Side-chain replacements in a minibinder against a Capnocytophaga HEAT repeat protein

The target was a HEAT repeat domain-containing protein from Capnocytophaga.

Target sequence: MKNIFIEKLNQLDDDQKYDFIREVEFEETDEKWDFFNIIIANEAEYDLARIEALKIIAIYDIPNDKKPKIAQSLEHIITNEEDYLVRNYAIMALRNFIEYPTLIKLAKTIVSDSNEDENCRHNALSAIEKMPNEAKKEILTSLLTDKYMKPYVQQILDEM

Starting minibinder sequence: MSLEQLRARHEKDIAAHAAHVARFAGLDPDSPEGKQEKIEVILSFLDVDTTLQFVLNEEARQA

The predicted pose of the binder on its target:
């Protein structure tokens, strides 16, 4: 069954898609979360549109019944996506999904990988910061020896 | 989007972010309106970063 917002999106050019996603952000129906998930999961979709949906997913409170499909899409993107910016914003969205053990494990792997892109590591740290203090202390302490991560991690530890 | 369109979008995003920051400063942050405007401050800040990256990538491609 097609989502009503997706039917409209498919009629738009790329610039119009960007603006339309920002309009759907304000819709009060929970069906908008199905729309955002369809966008981010579609590898053929305009990358700026996918990124805009990912930003909304990273920031808003999402109804619990809508989160499992989005979590699955995020895991797939972070593991498989070749587009650096789409992948990086999917990593940022992990901050809103810390209750998913597979996703928080991805964030821990990324933040700790010295070969990973620095911006991706920084966005993964945003998810770690959302964890309860006892759960995050060990991983944060381990990052104090990382030259790039140390100042960010020290700031978080100082505020704990 | 063309480089000119991306640059125009980026300038709009800068202005929008500044407007959201100003609007938020005049709101009670615990009110429903303040909470929503804080979301817009965050999203508009991310928009500035995103469209800047698209501009820089397009400039590099054309160089």
């Amino acid at each position: 069954m097609k989502n009503i917002f997706i039917e409209k999106l498919n009629q738009l050019d790329d610039d119009q898609k960007y603006d339309f996603i920002r309009e759907v952000e304000f819709e009060e129906t929970d069906e908008k979360w199905d729309f955002f998930n369809i966008i981010i999961a579609n590898e053929a979709e305009y990358d700026l549109a996918r990124i805009e949906a990912l930003k909304i997913i990273a920031i808003y409170d999402i109804p619990n019944d809508k989160k499992p499909k989005i979590a699955q899409s995020l895991e797939h993107i972070i593991t498989n996506e070749e587009d650096y910016l789409v992948r990086n914003y999917a990593i940022m969205a992990l901050r809103n999904f810390i209750e998913y053990p597979t996703l928080i494990k991805l964030a821990k792997t990324i933040v700790s990988d010295s070969n990973e892109d620095e911006n991706c590591r920084h966005n993964a740290l945003s998810a770690i910061e959302k964890m309860p203090n006892e759960a995050k202390k060990e991983i944060l302490t381990s990052l104090l020896t990382d030259k790039y991560m140390k100042p960010y991690v020290q700031q978080i530890l100082d505020e704990m | 989007m063309s480089l000119e369109q991306l640059r125009a979008r980026h300038e709009k995003d800068i202005a929008a972010h500044a407007a959201h920051v100003a609007r938020f400063a005049g709101l009670d942050p615990d009110s429903p309106e303040g909470k929503q405007e804080k979301i817009e401050v965050i999203l508009s800040f991310l928009d500035v970063d995103t469209t800047l990256q698209f501009v820089l990538n397009e400039e590099a491609r054309q160089a």

All structures and changes in binding described here came from computation, not measurement.

Mutant 1. Introducing Asp13Ser, Asp47Glu and Phe54Ala into the binder sharply lowered its predicted affinity. In the parent (the best design so far, here the starting one), Asp13 formed a salt bridge with target Arg22, and binder Asp47 paired with target Arg22 and Lys55. Binder Phe54 lay against target Asp47, Leu48, Ile51 and Leu85. The mutant could not be placed reliably on the target. Losing a charge and a large hydrophobic ring plausibly contributed, but the three effects could not be separated.

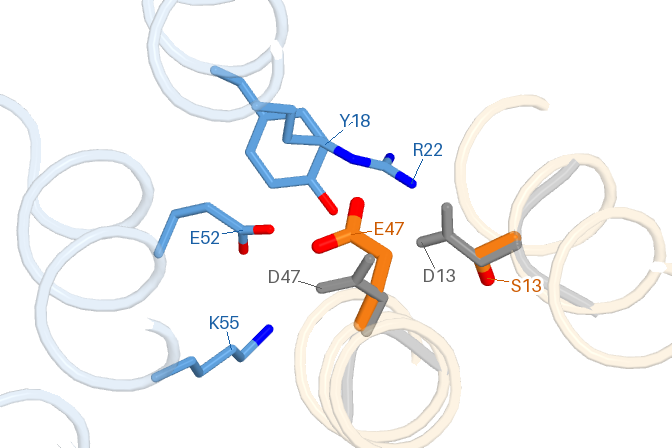
Binder Asp47Glu and Asp13Ser near target Tyr18, Arg22, Glu52 and Lys55, with old side chains gray, new ones orange and target residues blue. Here and below, any dashes link polar atoms that lie close in one sampled model; only those that persist from model to model count as bonds in the text.

Mutant 2. Modelling Arg9Glu with Asp49Phe suggested much poorer binding. Arg9, on the binder's first helix, had formed salt bridges with target Asp15 and Asp19 and rested on Tyr18. Asp49, on the second helix, had hydrogen-bonded to target Tyr89. No dependable complex emerged. A glutamate facing two aspartates would probably be repelled, and phenylalanine could not retain the hydrogen bond.

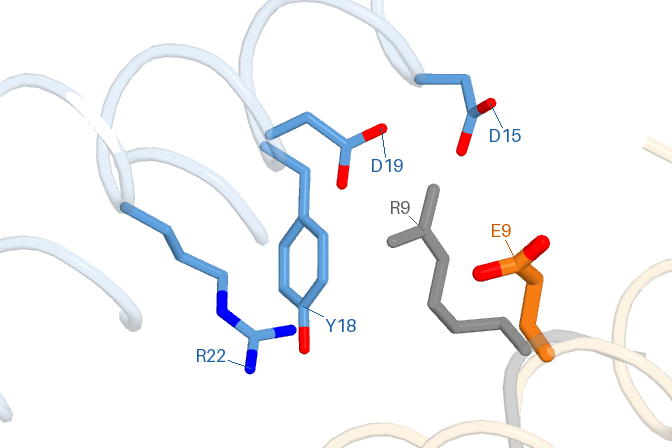
Binder Arg9Glu with target Asp15, Tyr18, Asp19 and Arg22.

Mutant 3. The sequence containing Asp13Asn and His17Tyr was predicted to bind more loosely than the parent. Binder residue 13 exchanged its salt bridge with target Arg22 for a hydrogen bond to target Tyr18, while residue 17 made no consistent contact in either form. Target Arg22 now paired with binder Glu40 and no longer lay near binder Arg9. These shifts looked partly compensating, so the contacts did not clearly explain the decline.

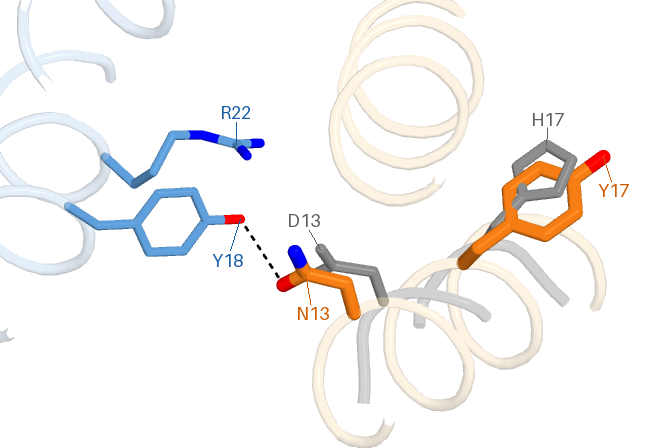
Binder Asp13Asn and His17Tyr with target Tyr18 and Arg22.

Mutant 4. With Ile39Leu and Asp47His, computed binding fell far short of the parent's. Binder Ile39 had sat against target Ile59 and Tyr60, and binder Asp47 had engaged target Arg22 and Lys55. The mutant's position on the target was uncertain. Histidine cannot supply a negative charge to these two basic residues, a likely cost, although the altered branching at position 39 may also have mattered. The starting design remained the parent.

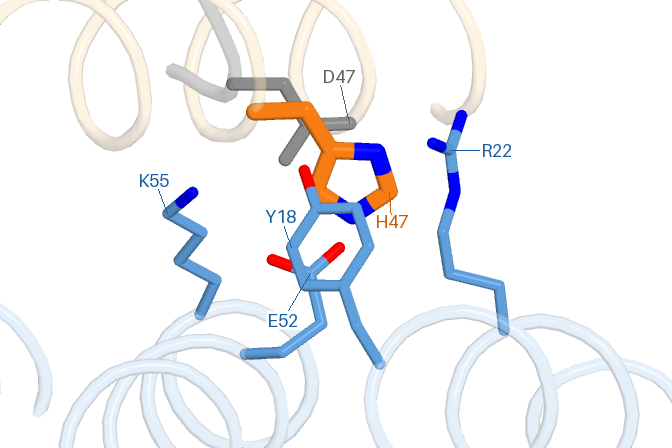
Binder Asp47His with target Tyr18, Arg22, Glu52 and Lys55.

Mutant 5. In the mutant carrying Gln53Glu and Phe54Arg, predicted recognition of the target was better. Both second-helix positions kept their contact with target Leu85. Arg54 gave up the ring's packing against target Leu48 and Ile51 but formed salt bridges with target Asp47 and Asp83, suggesting that a long basic side chain suited this acid-flanked patch. Elsewhere, binder Glu40 gained a salt bridge with target Arg22, binder Thr50 shifted its packing from target Lys55 to Ile51, and binder Ile42 lost contact with target Ile59. Neither replacement was tested alone, and both were carried forward.

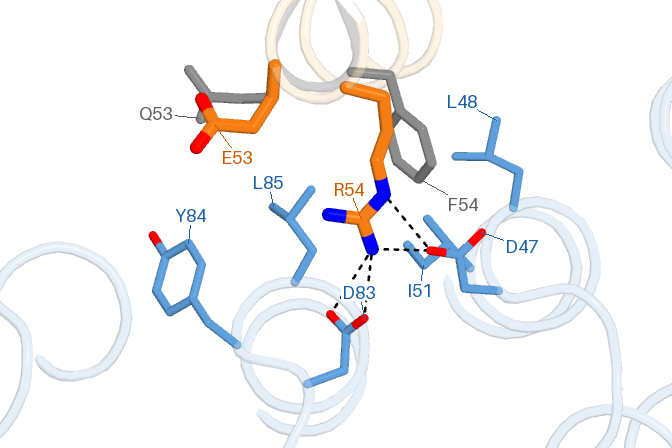
Binder Phe54Arg and Gln53Glu with target Asp47, Leu48, Ile51, Asp83 and Leu85.

Mutant 6. Introducing Ile39Ala and Glu40Asn greatly reduced the expected affinity. In the new parent, Ile39 covered target Ile59 and Tyr60. Binder Glu40 paired with target Arg22, touched Phe26 and hydrogen-bonded to Tyr60, despite the nearby negative charge of target Glu25. No reliable binding arrangement was found. Shortening both side chains probably removed hydrophobic contact along with the salt bridge.

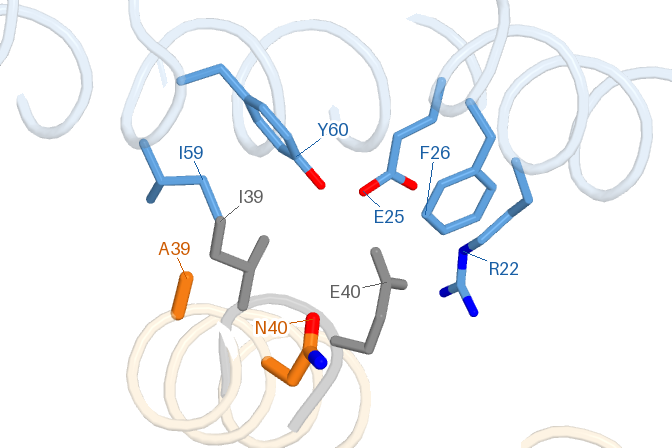
Binder Glu40Asn and Ile39Ala with target Arg22, Glu25, Phe26, Ile59 and Tyr60.

Mutant 7. Calculations on Ile39Leu with Leu46Tyr pointed to far poorer binding. Binder Leu46 had fitted against target Lys55 and Met92, with its backbone hydrogen-bonded to that lysine. The mutant gave no trustworthy complex. A rigid aromatic ring may have been too bulky here, but leucine at binder position 39 could also have disturbed the fit against target Ile59 and Tyr60.

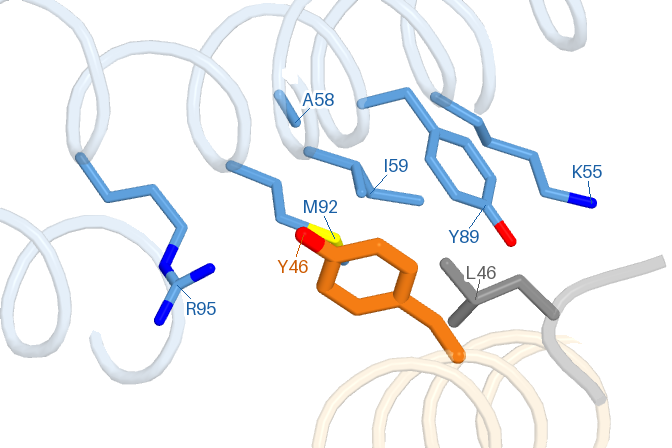
Binder Leu46Tyr with target Lys55, Ala58, Ile59, Tyr89, Met92 and Arg95.

Mutant 8. The sequence containing Ala16Asp, Glu40Gln and Ala63Gln bound much more loosely in the prediction. Binder positions 16 and 63 had no persistent target contact before or after. Gln40 still touched target Phe26 and hydrogen-bonded to Arg22 and Glu25, but the salt bridge to Arg22 and the hydrogen bond to Tyr60 were gone. The charge may have been worth more than relief from repulsion by Glu25, although aspartate at position 16 could also have destabilized the binder's first helix.

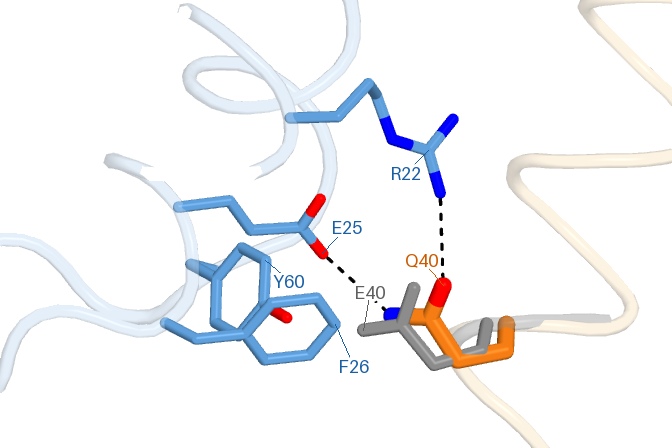
Binder Glu40Gln with target Arg22, Glu25, Phe26 and Tyr60.

Mutant 9. The mutant with Leu46Arg and Glu53Ser underperformed the parent by a wide margin in modelled binding. Its placement was too uncertain to assign new contacts. Arginine would bring a positive charge to the spot where leucine had lain against target Lys55 and Met92, probably an unfavorable exchange. Serine may also have been too short to reach target Leu85 as Glu53 had.

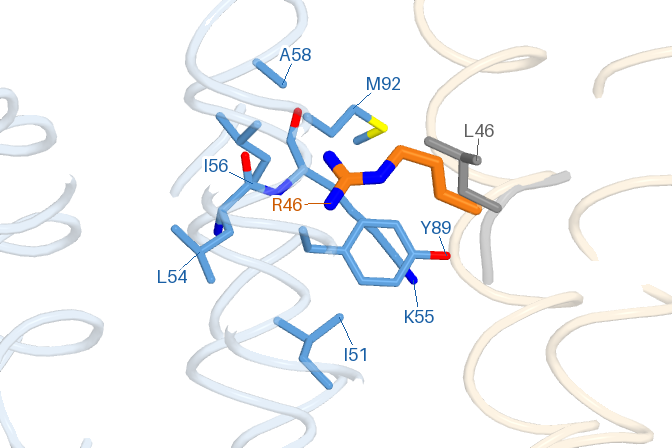
Binder Leu46Arg with target residues including Ile51, Lys55, Tyr89 and Met92.

Mutant 10. With Leu46Tyr and Arg54Thr, computed recognition of the target was far poorer, and no well-defined complex formed. Threonine could not reproduce the salt bridges from binder Arg54 to target Asp47 and Asp83. Tyrosine at binder position 46 had now accompanied two large losses, consistent with a poor fit beside target Lys55 and Met92, though each time alongside another replacement. Mutant 5 remained the parent.

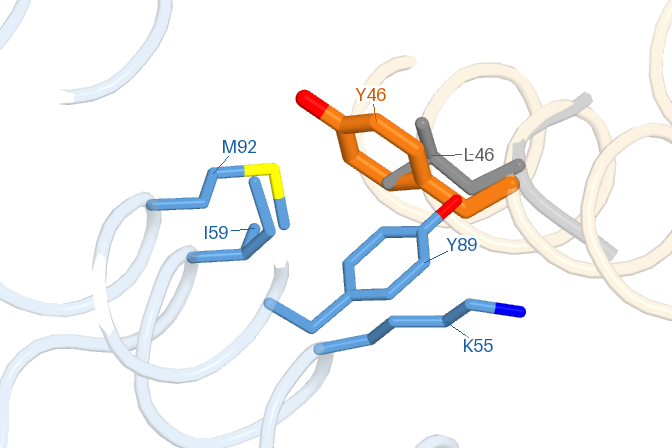
Binder Leu46Tyr with target Lys55, Ile59, Tyr89 and Met92.

Mutant 11. Introducing Asp13Asn and Leu46Met raised the predicted affinity. Met46 preserved the packing against target Lys55 and Met92 and the backbone hydrogen bond, while binder Ile42 regained contact with target Ile59. A flexible, unbranched side chain may have let the helix settle more closely. Asn13 packed against and hydrogen-bonded to target Tyr18, just as Asp13 had in this parent. Unlike in mutant 3, it had no salt bridge to forfeit, which may explain why it was tolerated. Both replacements were retained.

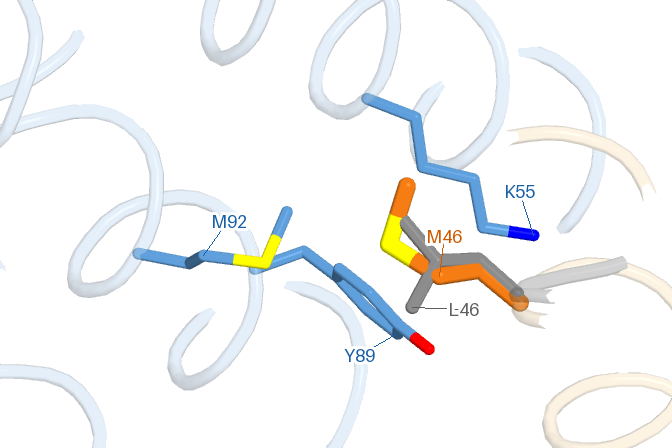
Binder Leu46Met with target Lys55, Tyr89 and Met92.

Mutant 12. Modelling Arg9Gly with Glu40Thr indicated much weaker binding and left the binder without a reliable position. Binder Arg9 had paired with target Asp15 and Asp19, hydrogen-bonded to the Asp15 backbone and leaned on Tyr18. Glycine offers no side chain for these contacts and tends to loosen helices. Threonine would also lose the salt bridge from binder Glu40 to target Arg22, so both helices probably lost an anchor.

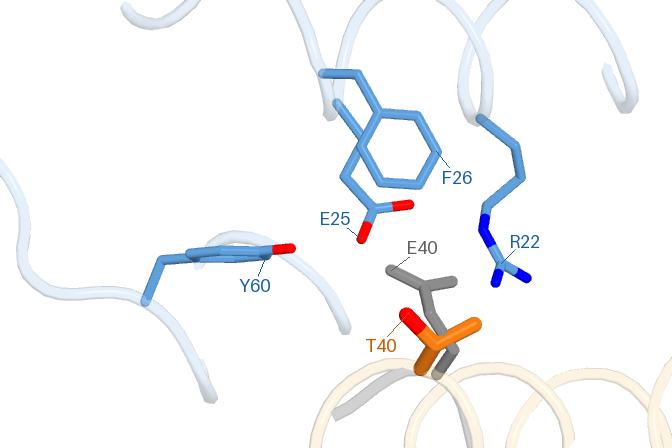
Binder Glu40Thr with target Arg22, Glu25, Phe26 and Tyr60.

Mutant 13. The sequence containing Thr51Val, Leu56Glu and Asn57Met was computed to bind more tightly. Binder Thr51 had only grazed target Tyr18 and Leu48, whereas valine, with a methyl in place of the hydroxyl, packed against Tyr18. Met57 made a new contact with target Leu85, and binder residue 56 had no steady partner in either form. Binder Thr50 also gained packing against target Tyr89. The added nonpolar contact appeared to outweigh the loss of Asn13 packing on target Tyr18, the Met46 backbone hydrogen bond to target Lys55 and the Arg54 salt bridge with target Asp83. This mutant became the parent.

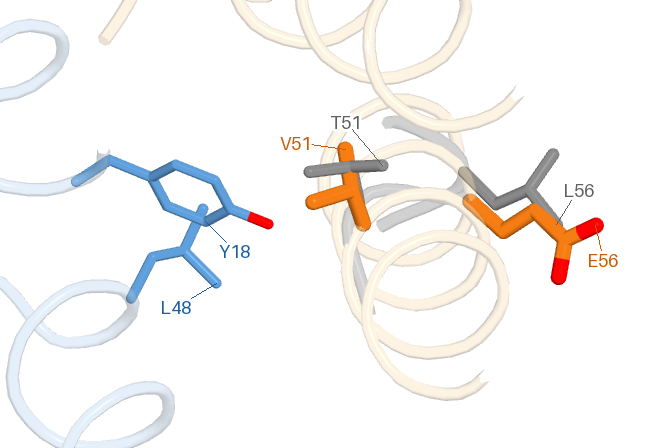
Binder Thr51Val and Leu56Glu with target Tyr18 and Leu48.

Mutant 14. With Glu53Asp and Arg54Pro, predicted binding was far below the parent's. Both original residues had touched target Leu85, and Arg54 had also contacted target Leu48 and paired with target Asp47. The binder adopted a different pose in which neither new residue held a stable contact. Proline probably disrupted the second helix as well as removing the positive charge.

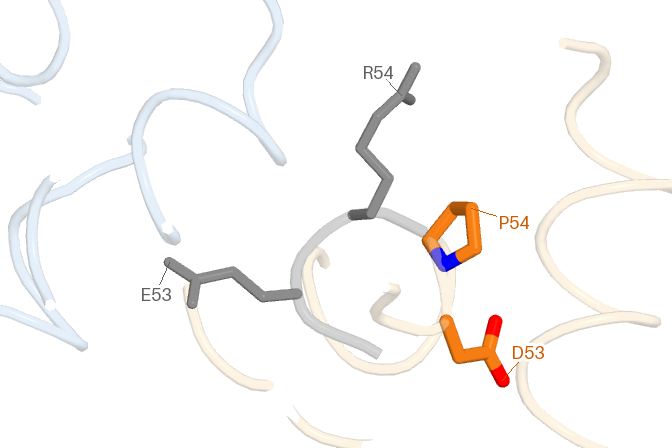
The binder replacements Arg54Pro and Glu53Asp.

Mutant 15. In the mutant carrying Arg9Val, Gln36Met and Glu40Asp, modelled recognition was much poorer, with no convincing complex. Valine could not replace the arginine's salt bridges to target Asp15 and Asp19, and methionine was unlikely to keep the glutamine's hydrogen bond to target Tyr60. Aspartate preserved the charge at binder position 40 but may have lacked the reach for target Arg22 and Phe26. Any of these could have contributed.

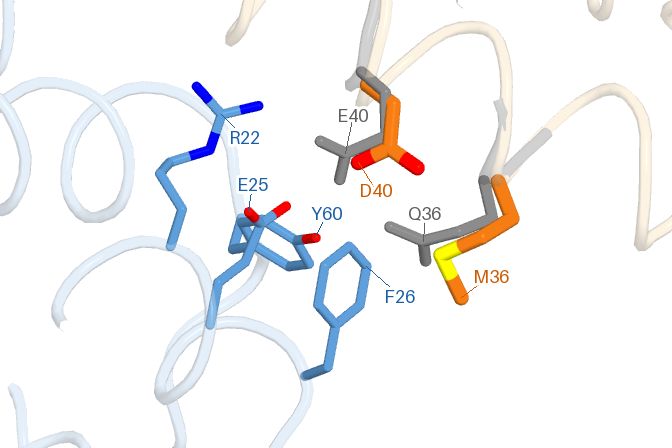
Binder Gln36Met and Glu40Asp with target Arg22, Glu25, Phe26 and Tyr60.

Mutant 16. Introducing Leu43Tyr and Val51Leu lowered the predicted affinity markedly. Binder Leu43 had nestled among target Arg22, Lys55 and Ile59, and binder Val51 had met target Tyr18. The mutant could not be positioned with any certainty. Both replacements enlarged side chains already in contact with the target, so crowding was a plausible cause. Neither was kept.

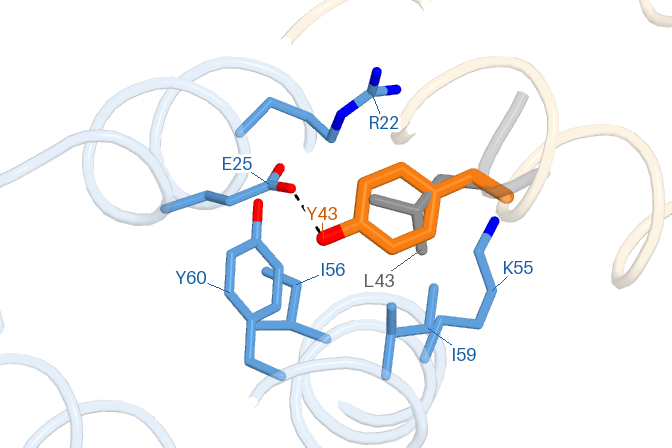
Binder Leu43Tyr with target Arg22, Glu25, Lys55, Ile56, Ile59 and Tyr60.

The best design overall was mutant 13, which was predicted to bind far better than the starting sequence, with a confidently modelled interface. It carried Asp13Asn, Leu46Met, Thr51Val, Gln53Glu, Phe54Arg, Leu56Glu and Asn57Met.

Final sequence: MSLEQLRARHEKNIAAHAAHVARFAGLDPDSPEGKQEKIEVILSFMDVDTVLERVEMEEARQA

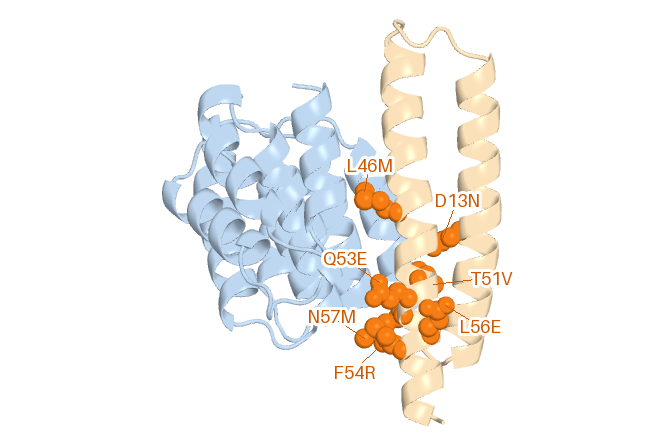
The final complex, with the target pale blue, the binder pale orange and side chains that differ from the start as orange spheres.

Because every mutant combined replacements, preferences at single positions remained inferences. The predictions favored a binder that matched the target's charged groups: Arg9 against target Asp15 and Asp19, Glu40 against target Arg22, binder Asp47 against target Arg22 and Lys55, and Arg54 against target Asp47. Around these they favored aliphatic side chains of moderate size, with Ile39, Ile42 and Leu43 on target Ile59, Met46 on target Lys55 and Met92, Val51 on target Tyr18, and Met57 joining Glu53 on target Leu85. The binder's neutral polar residues Asn13, Gln36 and Thr50 supplied hydrogen bonds to target Tyr18, Tyr60 and Tyr89, respectively.

The predictions disfavored binders that lost the arginine at position 9, changed the charge or length of the acids at 40 and 47, or replaced the isoleucine at 39. They also argued against tyrosine at 43 or 46, arginine at 46, and a short side chain or proline at 54.